# Substitutions in a helical minibinder against a DUF6017 domain

The site on this DUF6017 domain-containing protein from Bacillota mixes exposed aromatic and methionine side chains with aspartates and polar amides. A binder has to cover the greasy parts without burying charged or polar groups that lack partners. The starting design was a 75-residue minibinder with three helices.

Target sequence: MAQESEDDKIRCDEMEQYSILEETVKQNIDYDVLLQSYPNEVQLVQGIYELIVETVAYTGKKLVIASNELPTEFVKNRFMKLNFMHIQYVISSMKKNTTEIKNIKKYLLAALYNAPATMQGYYQAAVNHDMQDW

Starting binder sequence: NTRRLIRKAKEYRAKAKEKAAKSKDGAKAQRLKALAKLIMRYIKRFEAKLANGEEDDDDEEEQMNLRMVMVMVKQ

The two are predicted to dock like this:
Amino acid sequence: MAQESEDDKIRCDEMEQYSILEETVKQNIDYDVLLQSYPNEVQLVQGIYELIVETVAYTGKKLVIASNELPTEFVKNRFMKLNFMHIQYVISSMKKNTTEIKNIKKYLLAALYNAPATMQGYYQAAVNHDMQDW
Amino acid sequence: NTRRLIRKAKEYRAKAKEKAAKSKDGAKAQRLKALAKLIMRYIKRFEAKLANGEEDDDDEEEQMNLRMVMVMVKQ
């Protein structure tokens, strides 16, 4: 009675794990609200979401971001911390960018990967100023 | 210091909800509501950590993140 394939069980488990990652990323970045927040950029919001899911679901040992080869687990951990604030920052930065983007996937990967550090640099002066009253 | 940050965060959450209600731009209103929601998530995390007496390196980064969200609401 060997009716069941171990490959079928592994495939089903991988699909379930992928669905869990999809829902987790949606909750982390507040995806449905992002769609409502950027009604004229739905394709961009969807593309960012799909790229984050693809990245956190990636099973290889190394990922290339901005021409740098990085350990996959380091990149995945960083992408799992992205939230609505980071996505808003990335979209705003793209809208201010007047140069032609020839490879949108590479651009977004770099922007998302760097967003936590770039945002801190961008906002540090405003935070310091506002903390005078806190 | 964390207690002062939580108090300020609650003020900015209320400001974000008020700005969202006054906004004539529906997309901007949704973004402000999302920022208010994010502030509340940070408040809950910090309140839980205070109740348990926990502190780690992520607290400093998360405090900066909360301060950045508050600046975003102000602007």

Binder helix 1 touched the target's terminal W134, helix 2 ran past target D30, Q36–P39 and F84, and helix 3 covered target M85, Y123 and V127. All structures and outcomes here came from computational prediction and assessment of the interface, and none was measured. Each mutant was built from the reference, meaning the best design up to that point. Substitutions always name binder residues.

## R31L/Q75M

In the R31L/Q75M mutant, the predicted interaction with the target was greatly weakened. No reliable binding mode emerged. Binder R31 had hydrogen-bonded to the backbone of target S37 and lain against Y38 and F84, whereas Q75 only grazed the target. Leucine cannot make that side-chain bond, a possible cost that was not isolated.

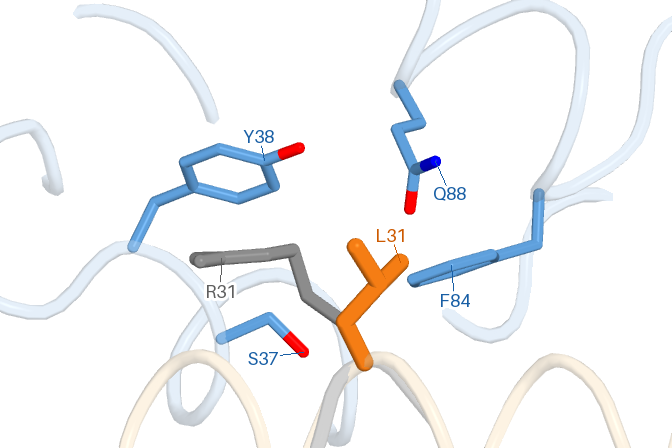
R31L overlaid on the earlier pose near target S37, Y38, F84 and Q88, with the old side chain gray, the new one orange and target residues blue. Here and below, any dashes link polar atoms that lie close in one sampled model; a bond that most other predictions lack is treated as absent in the text.

## Q30F/K74L

The Q30F/K74L mutant was predicted to be a weaker binder than the reference. Binder F30 reached target S37 as well as Q36, but L74 gave up the lysine's salt bridge to target D130 and found no lasting contact. The lost charge pair probably outweighed the added surface.

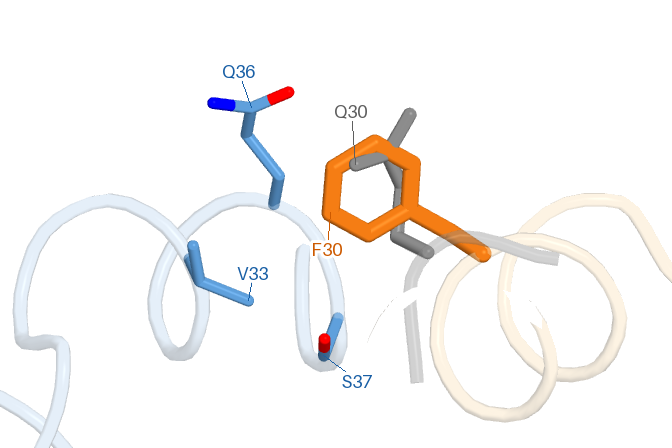
Q30F beside target V33, Q36 and S37.

## A34I/M72K

When A34I/M72K was introduced, the modelled complex was much weaker. It had no dependable pose. Binder A34 had sat against target F84, and M72 against M85 and Y123. Branched isoleucine may have crowded the first site, or lysine may have put an unpaired charge into the second.

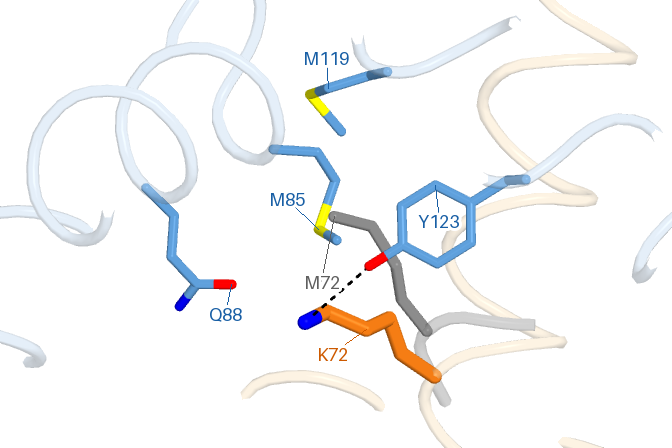
M72K among target M85, Q88, M119 and Y123.

## K8R/M72Q

The K8R/M72Q mutant was expected to bind more avidly than the reference. Binder R8 kept the contact with target W134, while Q72 traded contact with M85 for hydrogen bonds to Q88 and Y123. The pose shifted, bringing binder A34 against target Q36 and S37 and letting binder Y12 hydrogen-bond to target D130. These polar contacts plausibly helped, and the mutant became the reference.

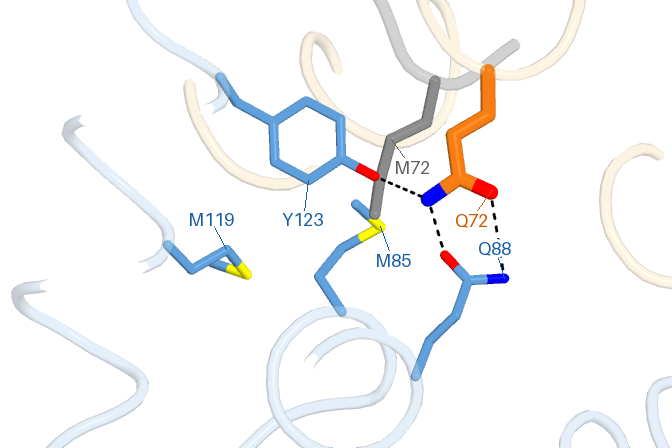
M72Q among target M85, Q88, M119 and Y123.

## R8K/N65Q

With R8K/N65Q, the computed interaction was sharply weakened. Restored to lysine, binder position 8 no longer held target W134, and the longer amide at 65 switched its hydrogen bond from target N83 to H86. The bond from binder Y12 to target D130 also disappeared. Arginine's flat guanidinium may suit the tryptophan better in this pose.

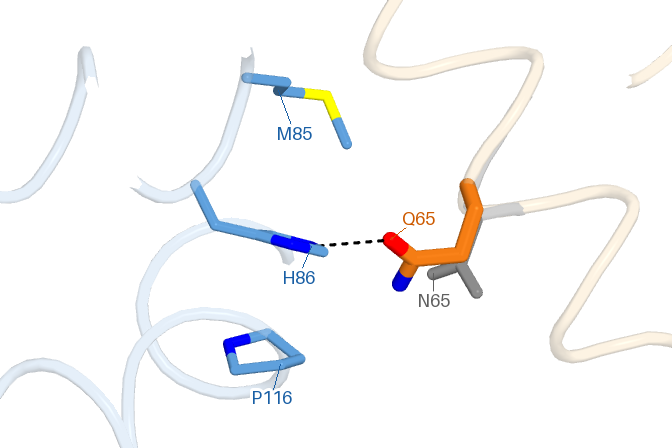
N65Q near target M85, H86 and P116, with the old binder overlaid on the new pose.

## L35Q/K74N

Built from the reference, L35Q/K74N was by prediction much the weaker binder. Binder position 35 exchanged a glancing contact with target F84 for one with Q88. Asparagine at 74, short and neutral, lost the salt bridge to target D130. The pose moved, and binder K37 also parted from target D32, so lost charge pairing was a likely cause.

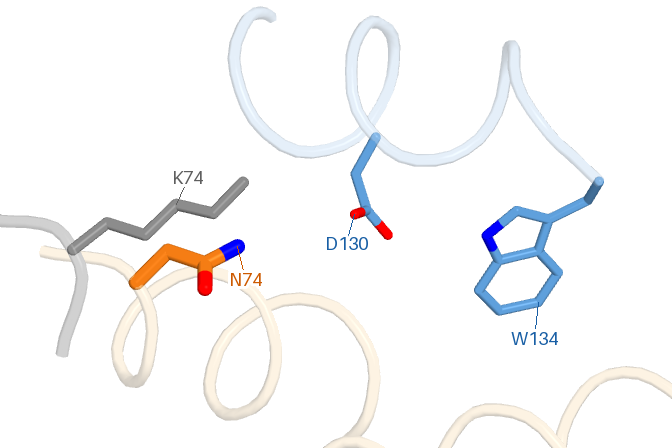
K74N near target D130 and W134.

## N65V/V69I

Introducing N65V/V69I loosened the modelled complex. Binder V65 rested against target M85 but could not replace the asparagine's hydrogen bond to N83, and I69, although larger than valine, only brushed M85. Binder Y12 again lost its bond to target D130. The extra hydrophobicity apparently did not compensate.

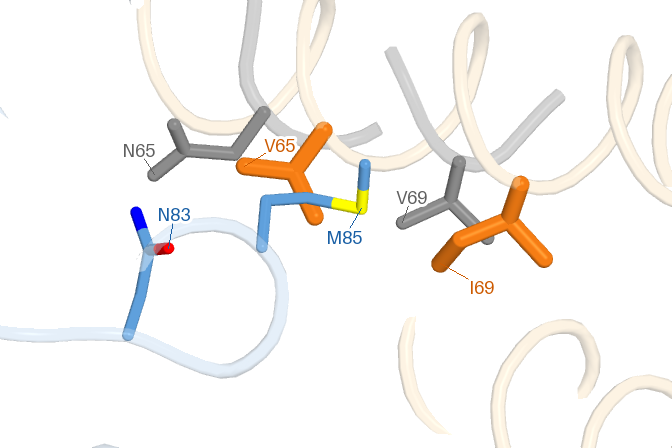
N65V and V69I beside target N83 and M85.

## K33R/A34G

The K33R/A34G mutant was predicted to bind more tightly than the reference. Binder position 33 stayed marginal to target Q36, and G34 only skimmed the Q36 and S37 that alanine had touched. Meanwhile, binder Q30 gained contact with target P39, and binder R31 with S37 and Y38. Removing the methyl group may have let helix 2 settle differently. Both substitutions were carried forward.

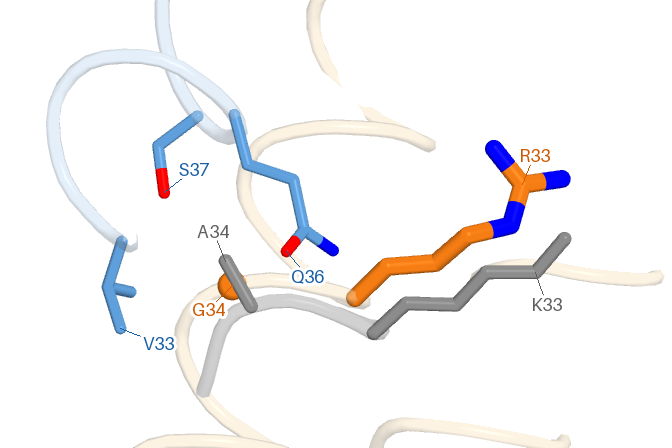
A34G and K33R near target V33, Q36 and S37.

## Q30M/L38P

In the Q30M/L38P mutant, the predicted interaction was greatly weakened. Binder M30 kept target P39, while P38 kept F84 but lost D30. The salt bridges from binder K37 and R41 to target D32 vanished. Proline lacks the backbone NH that a helix needs and may have distorted this stretch.

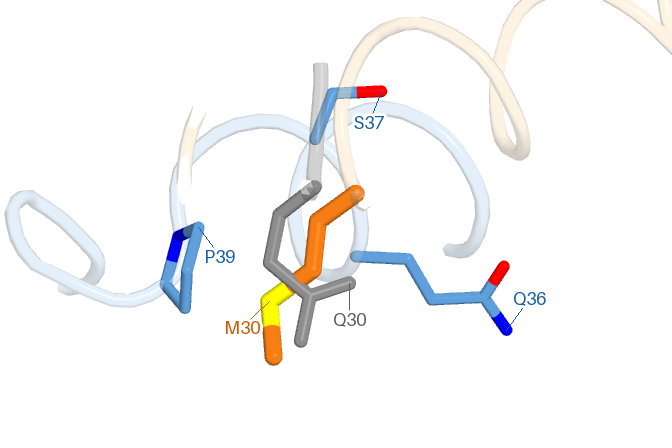
Q30M near target Q36, S37 and P39.

## L35R/K37M

The L35R/K37M mutant was a far weaker binder in the prediction. Binder R35 lost leucine's light touch on target F84 and merely grazed Q88. Binder M37 preserved the contact with target V33 but not the salt bridge to D32, suggesting that the lysine's charge mattered beyond its aliphatic stem.

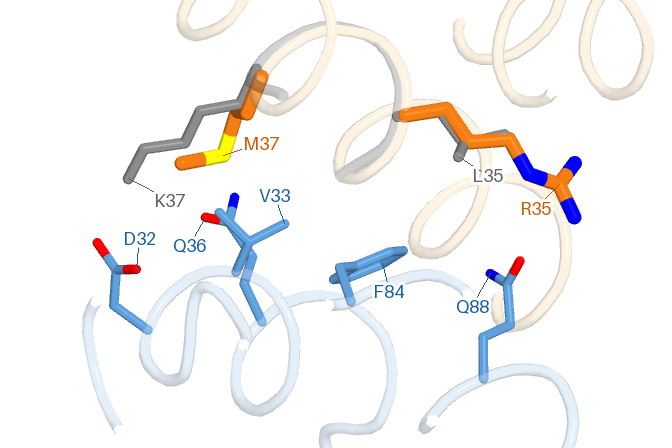
K37M and L35R near target D32, V33, Q36, F84 and Q88.

## R41M/R67Y

When R41M/R67Y was introduced, the computed complex was much weaker. No trustworthy arrangement was found. Binder R41 had paired with target D30 and D32, which methionine cannot do, and flexible R67 had lain along target V127 and M131, where a rigid ring might fit poorly. Either change could have been responsible.

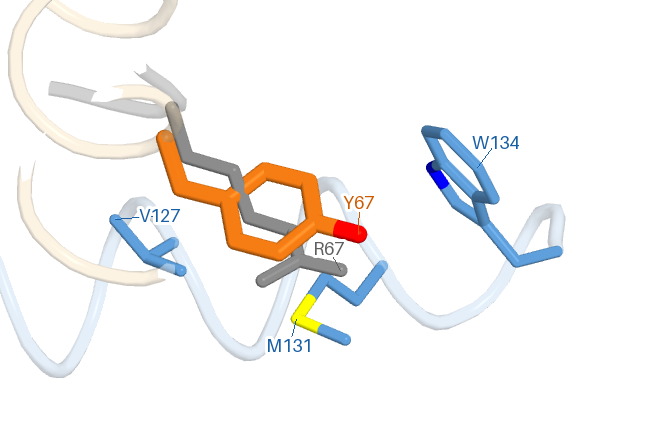
R67Y near target V127, M131 and W134.

## L35R/M70Y

The L35R/M70Y mutant was expected to bind far less avidly than the reference. Its placement was uncertain, so new contacts could not be assigned. Binder M70 had nestled against target W134 and L35 had brushed F84. A bulkier ring at the former or a charge at the latter may have disturbed these aromatic contacts.

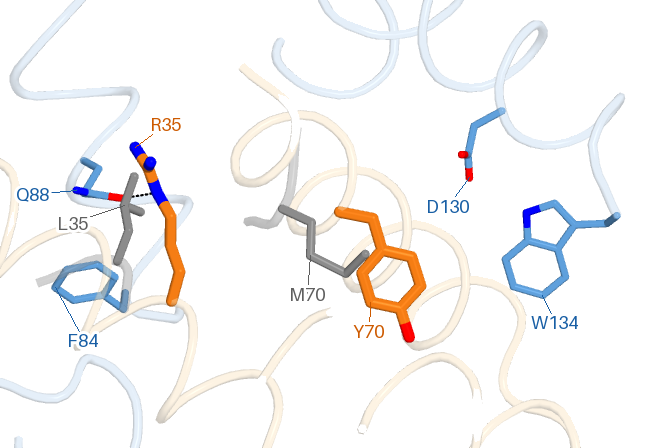
M70Y and L35R near target F84, Q88, D130 and W134.

## R41K/M64E

With R41K/M64E, the predicted interaction was severely weakened. Again no pose was convincing. Lysine retained the charge of binder R41 but may not span target D30 and D32 as a guanidinium can. Glutamate replaced the methionine lying against target V127, a poor chemical match for that nonpolar side chain.

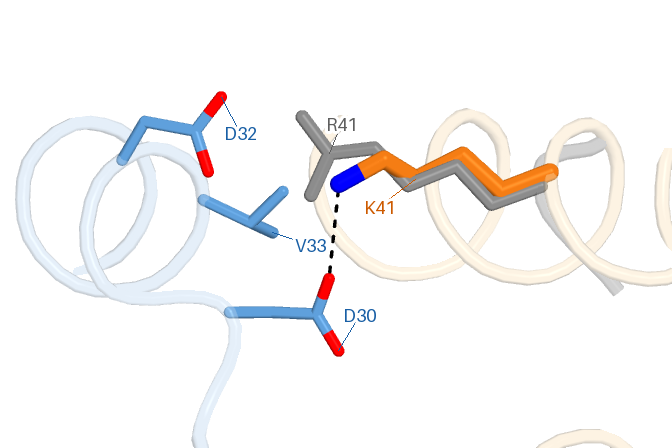
R41K near target D30, D32 and V33.

## R8W/R31D

Made from the reference, R8W/R31D was modelled as much the weaker binder. Binder W8 still touched target W134, and D31 hydrogen-bonded to target Y38 and, through backbone, to Q88. However, binder Y12 lost its bond to target D130 and binder K37 its salt bridge to D32. The new bonds seemed to come at the expense of established ones.

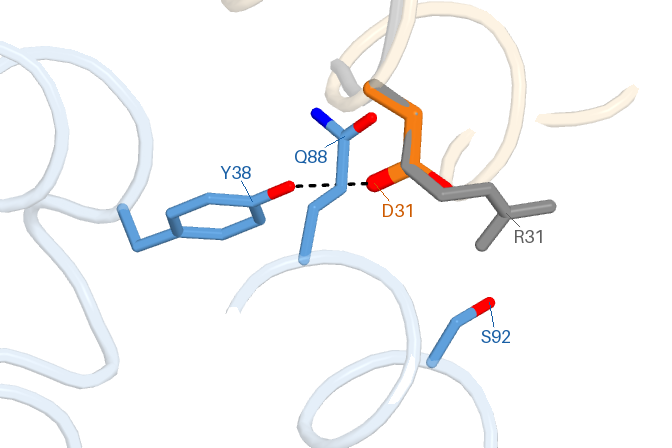
R31D near target Y38, Q88 and S92, with the old binder overlaid on the new pose.

## R31Y/Q72L

Introducing R31Y/Q72L tightened the predicted complex. Binder Y31 kept the contacts with target S37 and Y38, added a backbone hydrogen bond to S37, and removed a positive charge from beside target K95. Binder L72 surrendered glutamine's hydrogen bonds but fitted against target M85, Q88 and Y123. Binder R45 also gained a salt bridge to target D30. Reduced repulsion and snug nonpolar contact may both have contributed, and this mutant became the reference.

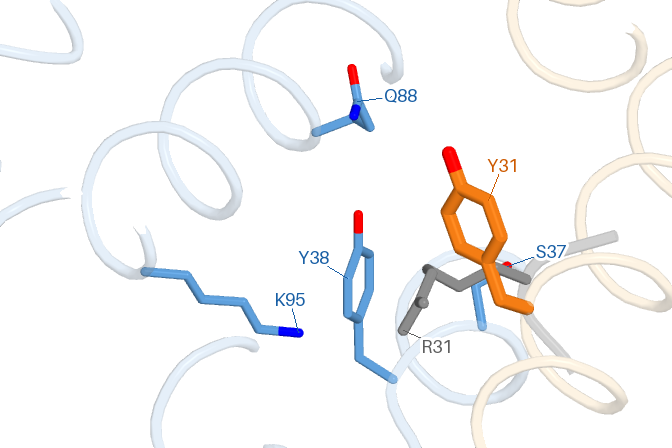
R31Y near target S37, Y38, Q88 and K95.

## Q30S/L72M

The Q30S/L72M mutant was expected to bind less avidly than the reference. Binder S30 still touched target P39, and M72 kept leucine's partners while also reaching target F84. Binder Y31, however, lost its hydrogen bond and contact with target S37. That loss may explain the decline, which the contacts at the substituted positions did not.

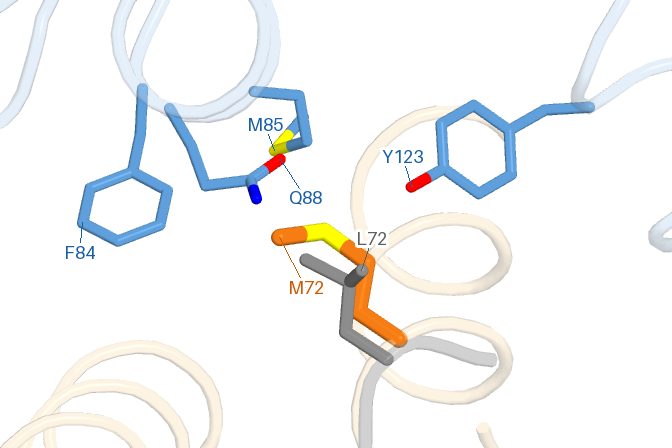
L72M among target F84, M85, Q88 and Y123.

## What this target wants from a binder

The best design was the R31Y/Q72L mutant, which differed from the start by K8R/R31Y/K33R/A34G/M72L. Its modelled interface was confident, and its predicted binding was far better than the starting design's.

Final binder sequence: NTRRLIRRAKEYRAKAKEKAAKSKDGAKAQYLRGLAKLIMRYIKRFEAKLANGEEDDDDEEEQMNLRMVMVLVKQ

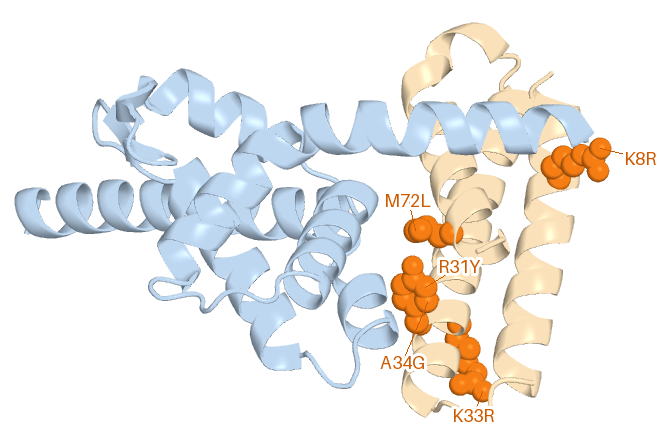
The final complex, with the target pale blue, the binder pale orange and side chains that differ from the start as orange spheres.

Because substitutions came in pairs, individual preferences remain inferences. The predictions favor a nonpolar face on binder helix 3, with M64, M68, V69, V71 and L72 covering target M85, M119, Y123 and V127. Glutamine was also accommodated at binder position 72. Around target W134, they favor binder R4, R8, R67 and M70.

They also favor positive side chains facing the target's aspartates: binder K37, R41 and R45 at D30 and D32, and binder K74 at D130. Hydrogen bonds from binder Y12 to target D130 and from binder N65 to target N83 complete the polar anchoring. Near target Q36–Y38, the preference is for tyrosine at binder position 31 and a very small residue at 34, with leucine at 35 and 38 against target F84.

The predictions argue against neutralizing the salt-bridging residues, placing proline within helix 2, putting charges at binder positions 35, 64 or 72, and adding contacts at the cost of existing polar anchors.